# A nanobody against an archaeal winged helix-turn-helix protein

The target is a winged helix-turn-helix domain-containing protein from Archaea, and the binder is a 117-residue nanobody, numbered sequentially rather than by an antibody scheme. Every structure and change in binding described here is a computational prediction, not an experimental observation.

Target sequence: MAEELKDRILKFLEDKRGQKFNIRAISKELGISYATCLKWVEVLIAENKIKVEDYGNIKLVWVEENERPSGEN

Starting nanobody: QVQLVESGGGLVQPGGSLRLSCAASRSISGFILMGWYRQAPGKERESVASHFRSGFTYYADSVKGRFTISRDNAKNTVYLQMNSLKPEDTAVYYCTTVLRRGNERSWGQGTQVTVSS

Structure prediction before any mutation:
């Protein structure tokens, strides 16, 4: 299902916290089309679940590592 | 440095409409996205709608079909048309952007929307 792909993308990035990936790398790793991957990556950006940097014709996304002692748990 | 100024909030009855505006101090063609979040008392801030440079538009499930995001590049402004408003839409609405360069999300100061009979 469509939301399952969003969760797979997020989990992939969470398993690789701090590592930056372009859209093509993620799409290849998960076996999905570039267009589908980009769509769900943009949803995750809109939801503020992942970070993004745009360097012209390349877009890098990642999940931030420990930014501050969360205090939680 | 980006300044975002929201306007258009207010008090409205259930079923009513409001149009929010967010004017940016820089050309909005240089953003990855502009959009809207909201925060109700005692709740986490949540994404409402975003308009991406790619042309993609995002809407939270709770507002799909009722809210429409649009932009006017000449005025450096993004709009949120909110129709069929419900009490659950009551919140402070924040304009937000993500710049293409650097991982920098900027926020406006917010505008109050209150839906109440």
């Amino acid at each position: 299902m469509a939301e399952e792909l969003k969760d797979r993308i997020l989990k992939f990035l969470e398993d690789k916290r701090g590592q930056k990936f372009n859209i093509r790398a993620i799409s290849k790793e998960l076996g999905i089309s570039y267009a589908t991957c980009l769509k769900w990556v943009e949803v995750l950006i809109a939801e503020n679940k992942i970070k993004v940097e745009d360097y012209g014709n390349i877009k890098l996304v990642w999940v931030e590592e420990n930014e501050r002692p969360s205090g939680e748990n | 440095q980006v300044q975002l100024v929201e306007s258009g909030g207010g008090l409205v009855q259930p079923g009513g409409s409001l149009r929010l505006s967010c004017a940016a101090s820089r050309s909005i063609s240089g953003f990855i996205l502009m959009g809207w979040y909201r925060q109700a008392p005692g709740k986490e801030r949540e994404s409402v709608a975003s308009h991406f440079r790619s042309g993609f538009t995002y809407y939270a499930d709770s507002v799909k079909g009722r809210f429409t995001i649009s932009r006017d590049n000449a005025k450096n402004t993004v709009y949120l048309q909110m129709n069929s408003l419900k009490p659950e839409d009551t919140a402070v609405y924040y304009c937000t952007t993500v710049l293409r360069r650097g991982n920098e999300r900027s926020w406006g100061q917010g505008t109050q929307v209150t839906v109440s009979s």

The starting design sits across a target helix and the strand that follows it. From CDR2, Phe52, Phe56 and Tyr58 cover the helix between target Lys39 and Glu47, while binder Ser54 hydrogen-bonds to target Glu42. Framework residues Tyr37 and Ser47, with Arg105 of CDR3, hydrogen-bond to the backbone around the helix's end. Along the strand, Ile32 of CDR1 rests on target Val52 and Asp54, and Arg100 of CDR3 holds that aspartate through a backbone hydrogen bond and a salt bridge. This design is the first lead.

Design 1. With F56L and Y58D in CDR2, the modelled interface deteriorates sharply, and no reliable pose emerges. In the lead, Phe56 lies against target Lys39, Glu42 and Val43, while Tyr58 covers target Val43 and Ala46 and hydrogen-bonds to Glu47. Losing both rings probably uncovers the helix, and the aspartate would bring negative charge near target Glu47, but the effects cannot be separated.

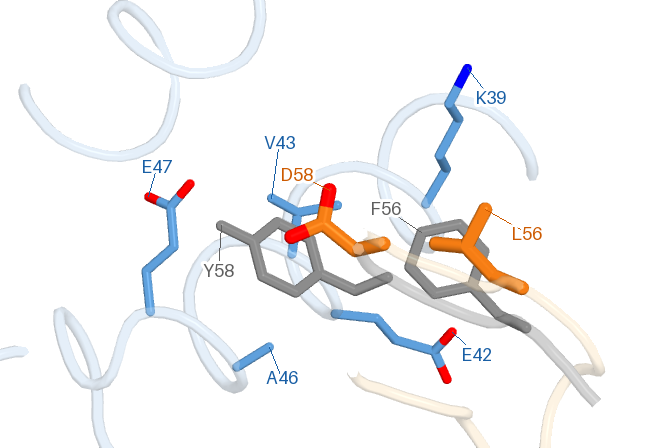
F56L and Y58D beside target Lys39, Glu42, Val43, Ala46 and Glu47, with old side chains gray, new ones orange and target residues blue. Dashes in these pictures mark polar contacts in a single prediction; the text counts only contacts that most of the models share.

Design 2. S54T in CDR2, with V98I and N103G in CDR3, makes the modelled interaction stronger. Thr54 keeps the hydrogen bond to target Glu42 and now packs against it too, while Ile98 settles onto target Val52, which the valine only grazed. Gly103 gives up the asparagine's packing on target Glu53 and Trp62, though binder Ile32 now reaches Glu53. The added methyl groups plausibly tighten the fit, but no mutation can be credited individually. This design becomes the current lead.

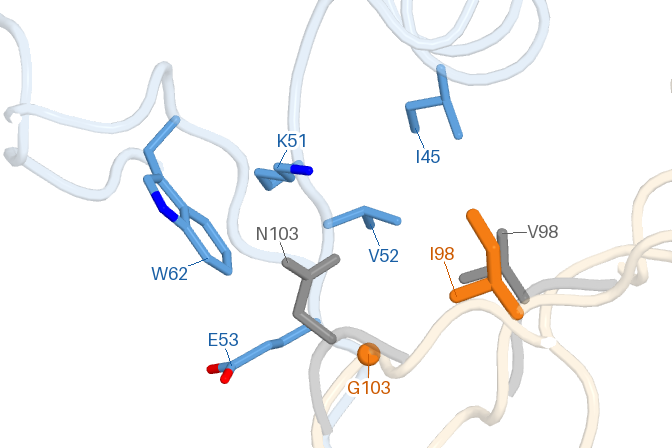
N103G and V98I near target Val52, Glu53 and Trp62.

Design 3. The modelled interface improves when L33A is made in CDR1. Leu33 only brushed target Ile45, and Ala33 has no lasting contact with the target. The contacts do not explain the gain, although a smaller residue may let its neighbours settle. The mutation is carried forward.

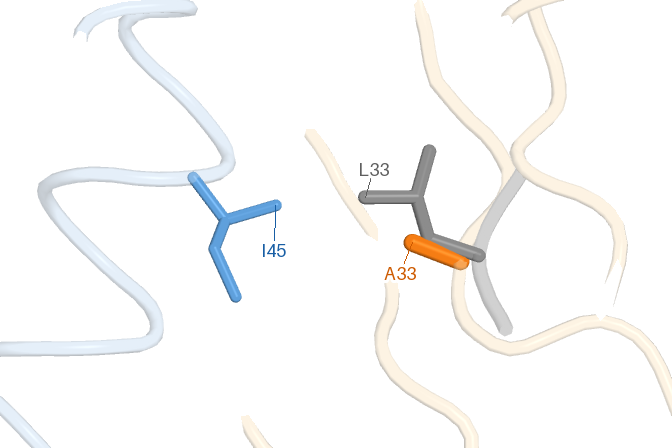
L33A beside target Ile45.

Design 4. Combining F56L and Y58F in CDR2 with G102D in CDR3 leaves the modelled interaction far weaker, without a dependable pose. Phenylalanine at 58 keeps the ring but lacks the hydroxyl for bonding to target Glu47, and leucine offers target Glu42 and Val43 less flat surface. Asp102 puts an acid where glycine skimmed target Glu53. Any of these could contribute, and the lead stands.

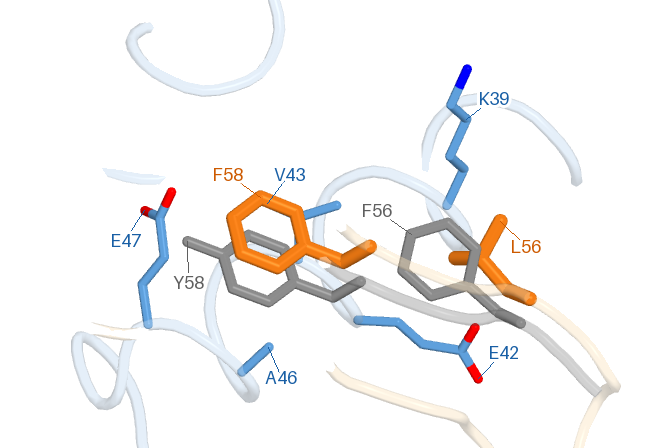
Y58F and F56L with target Glu42, Val43, Ala46 and Glu47.

Design 5. G30D and I32V, both in CDR1, strengthen the modelled interaction. Binder position 30 makes no steady contact as either glycine or aspartate. Val32 still rests on target Val52 but drops the isoleucine's contacts with Glu53 and Asp54. Less hydrocarbon beside those acids may be favourable, though the contacts reveal neither the cause nor which mutation matters. Both pass into the current lead.

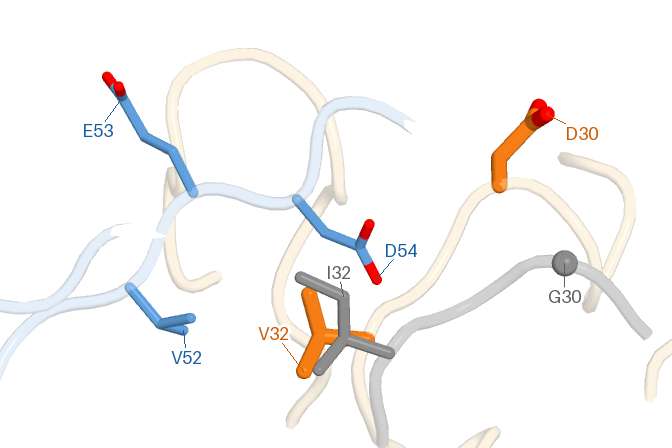
I32V and G30D with target Val52, Glu53 and Asp54.

Design 6. After F52K and F56S in CDR2, the modelled interface deteriorates severely and the nanobody has no well-defined placement. Phe52 had covered target Glu42, Ile45 and Ala46, with Phe56 alongside on Glu42 and Val43. A charged chain and a small polar group are probably poor covers for this largely nonpolar patch, despite the nearby glutamate. Neither is kept.

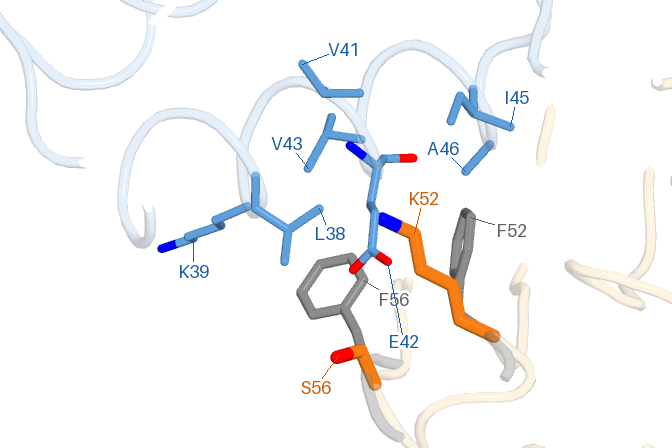
F52K and F56S, laid onto the earlier pose, with target Glu42, Val43, Ile45 and Ala46.

Design 7. R101K in CDR3 leaves the modelled interaction essentially unchanged. Lysine lies against target Tyr55 as arginine did, suggesting that either long, positively charged side chain serves. The current lead retains Arg101.

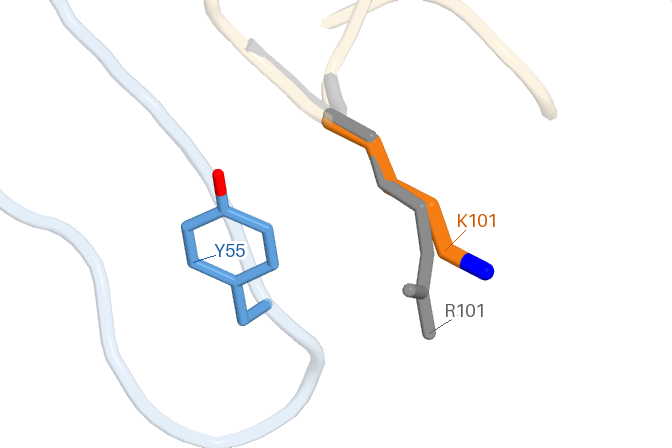
R101K beside target Tyr55.

Design 8. On its own, F52V in CDR2 weakens the modelled interaction greatly, and no convincing pose remains. Valine is hydrophobic but probably too short to span target Glu42, Ile45 and Ala46 as the ring does. Nonpolar character alone appears insufficient here, and Phe52 stays.

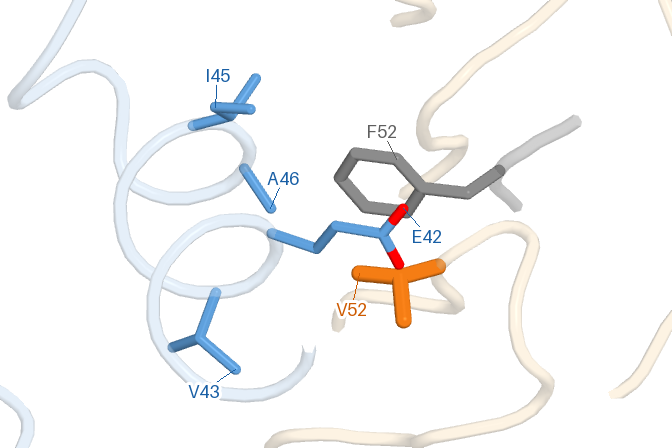
F52V with target Glu42, Val43, Ile45 and Ala46.

Design 9. The CDR1 mutation V32M brings a large deterioration of the modelled interface. Methionine still touches target Val52, but the salt bridge between binder Arg100 and target Asp54 disappears. The longer side chain may crowd that pairing, so that a contact preserved locally conceals a cost elsewhere. Val32 remains in the lead.

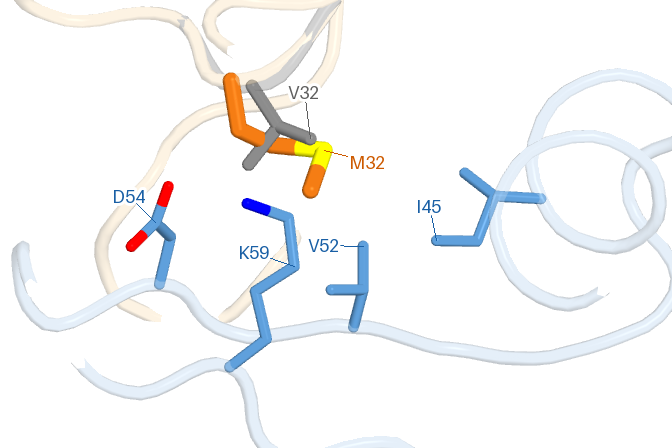
V32M among target Ile45, Val52, Asp54 and Lys59.

Design 10. With Y58R alone in CDR2, the modelled interaction becomes much weaker and the pose is uncertain. Arginine could in principle pair with target Glu47, but tyrosine both bonds to that residue and lays a ring over Val43 and Ala46. Complementary charge seemingly cannot replace this combination, and the mutation is dropped.

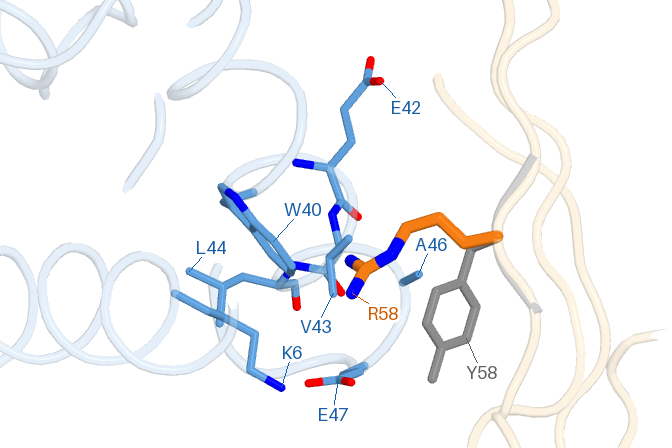
Y58R, laid onto the earlier pose, near target Val43, Ala46 and Glu47.

Design 11. S50A and F56E in CDR2 cause the modelled interface to deteriorate drastically, with no reliable pose. Ser50 had only slight contact with target Ala46. Glu56 replaces a ring lying on target Glu42 and Val43 with a charge that could repel Glu42. That is the likelier cause, although it is not isolated, and the lead is unchanged.

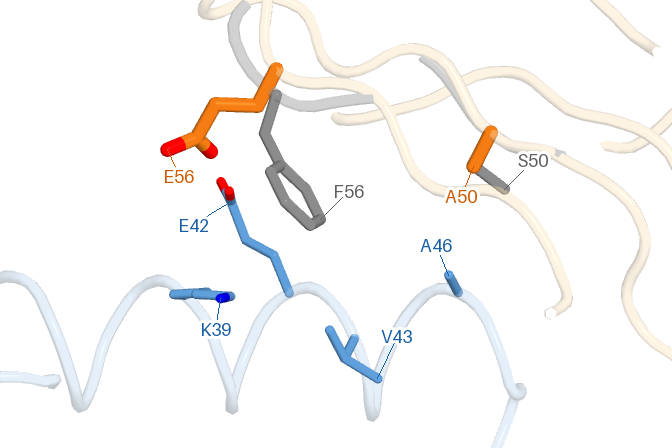
F56E and S50A, laid onto the earlier pose, with target Lys39, Glu42, Val43 and Ala46.

Design 12. F52Y adds a hydroxyl in CDR2, and the modelled interaction gets far weaker. Tyr52 keeps the packing on target Glu42, Ile45 and Ala46 and even gains hydrogen bonds to the backbone of Glu42 and Ala46. However, binder Tyr58 loses its bond to target Glu47. Accommodating the hydroxyl may shift the loop, so new hydrogen bonds need not mean a better fit. The lead keeps Phe52.

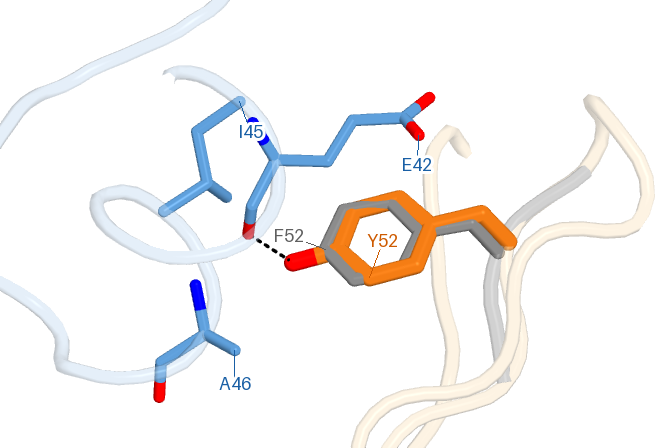
F52Y against target Glu42, Ile45 and Ala46.

Design 13. When R100H and R105I are introduced in CDR3, the modelled interface deteriorates greatly. His100 keeps the backbone bond and packing with target Asp54 but loses the salt bridge. Ile105 still touches target Asn48 but forfeits the hydrogen bonds to it and to the Ile45 backbone. Binder Ile98 also leaves target Val52. A new salt bridge from binder Arg53 to target Asp54 apparently cannot compensate, and both original arginines stay.

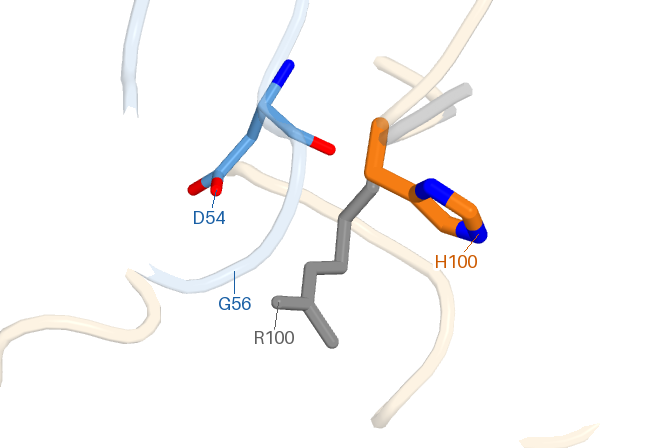
R100H with target Asp54 and Gly56.

Design 14. V32T in CDR1, together with S50L and F56Y in CDR2, yields a much weaker modelled interaction. Thr32 trades packing on target Val52 for a hydrogen bond to Asp54, Leu50 presses on target Ala46, and Tyr56 keeps the phenylalanine's contacts. Elsewhere, binder Ser47 and Tyr58 lose their bonds to target Ala46 and Glu47, and binder Ile98 comes off Val52. These scattered losses suggest a shifted fit, which cannot be assigned to one mutation. None is retained.

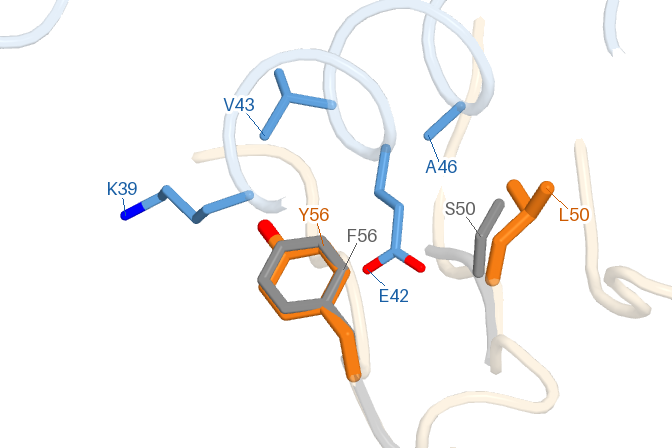
F56Y and S50L with target Lys39, Glu42, Val43 and Ala46.

Design 15. R101W and G103H in CDR3 weaken the modelled interaction. Trp101 still lies on target Tyr55, but His103 loses glycine's light contact with target Val52 and Glu53, and binder Arg105 stops packing against target Asn48. Altered loop shape, or less positive charge near the acidic strand, could be responsible. The current lead holds.

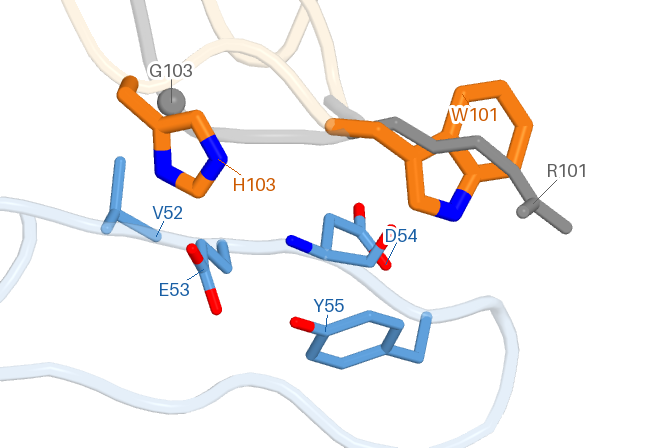
R101W and G103H with target Val52, Glu53, Asp54 and Tyr55.

Design 16. With S50E and F56I in CDR2 and G102P in CDR3, the modelled interface deteriorates steeply and the nanobody adopts a different pose. Glu50 leaves target Ala46 for a salt bridge with Lys39, Ile56 meets target Leu38 and Glu42 rather than Glu42 and Val43, and position 102 moves from target Glu53 to graze Glu47 and Asn48. The new salt bridge belongs to a poorer overall arrangement, and the mutations are discarded.

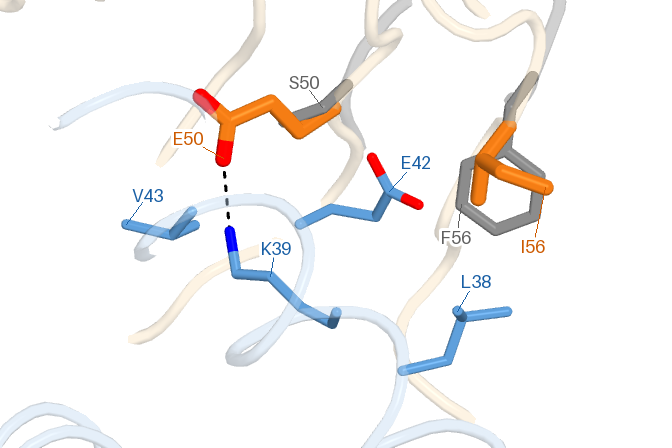
F56I and S50E, with the old binder laid onto the new pose, near target Leu38, Lys39, Glu42 and Val43.

Design 17. F52R in CDR2 makes the modelled interaction far weaker, leaving no trustworthy pose. Arginine has the reach to pair with target Glu42, but would bring charge onto Ile45 and Ala46. Taken with the valine and tyrosine results, this suggests a site that needs a broad ring without a polar tip. The lead is unchanged.

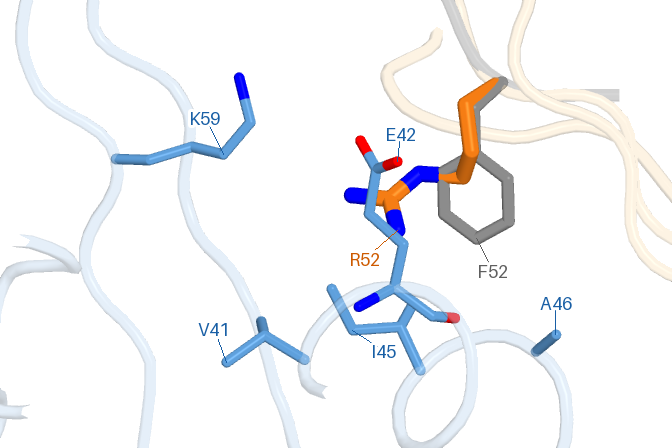
F52R, laid onto the earlier pose, with target Glu42, Ile45 and Ala46.

The best design overall is design 5, carrying G30D, I32V, L33A, S54T, V98I and N103G. Its pose is confidently predicted, and its modelled interaction is far stronger than that of the start.

Final nanobody: QVQLVESGGGLVQPGGSLRLSCAASRSISDFVAMGWYRQAPGKERESVASHFRTGFTYYADSVKGRFTISRDNAKNTVYLQMNSLKPEDTAVYYCTTILRRGGERSWGQGTQVTVSS

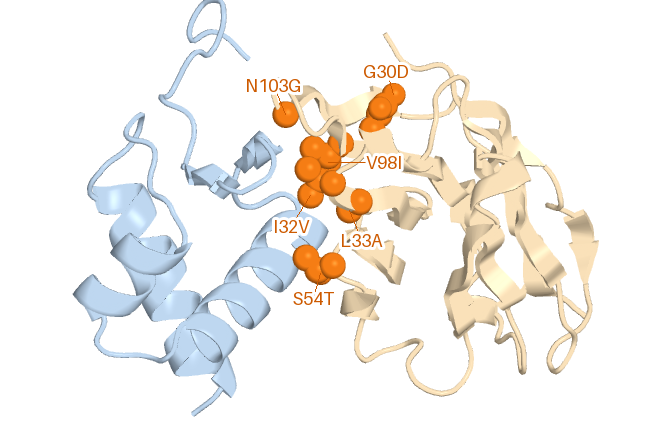
The final complex, with the target pale blue, the binder pale orange and side chains that differ from the start as orange spheres.

On the target helix, the predictions favor aromatic cover from CDR2: phenylalanine at binder position 52 over Ile45 and Ala46, and tyrosine at 58 for both packing and the bond to Glu47. Phenylalanine is also the safest choice at 56, although it was only ever changed alongside other residues. Binder Thr54 supplies a compact hydrogen-bonding partner for target Glu42, while binder Tyr37, Ser47 and Arg105 secure the helix's end.

Along the strand, the predictions favor branched hydrophobic residues, binder Val32 and Ile98, against target Val52, with Arg100 pairing with target Asp54. Binder position 101 accepts arginine or lysine against target Tyr55, and alanine is preferred to leucine at 33. They disfavor replacing the CDR2 rings with small or charged residues, adding a hydroxyl at 52, placing methionine at 32, and gaining a new polar contact at the expense of the existing fit.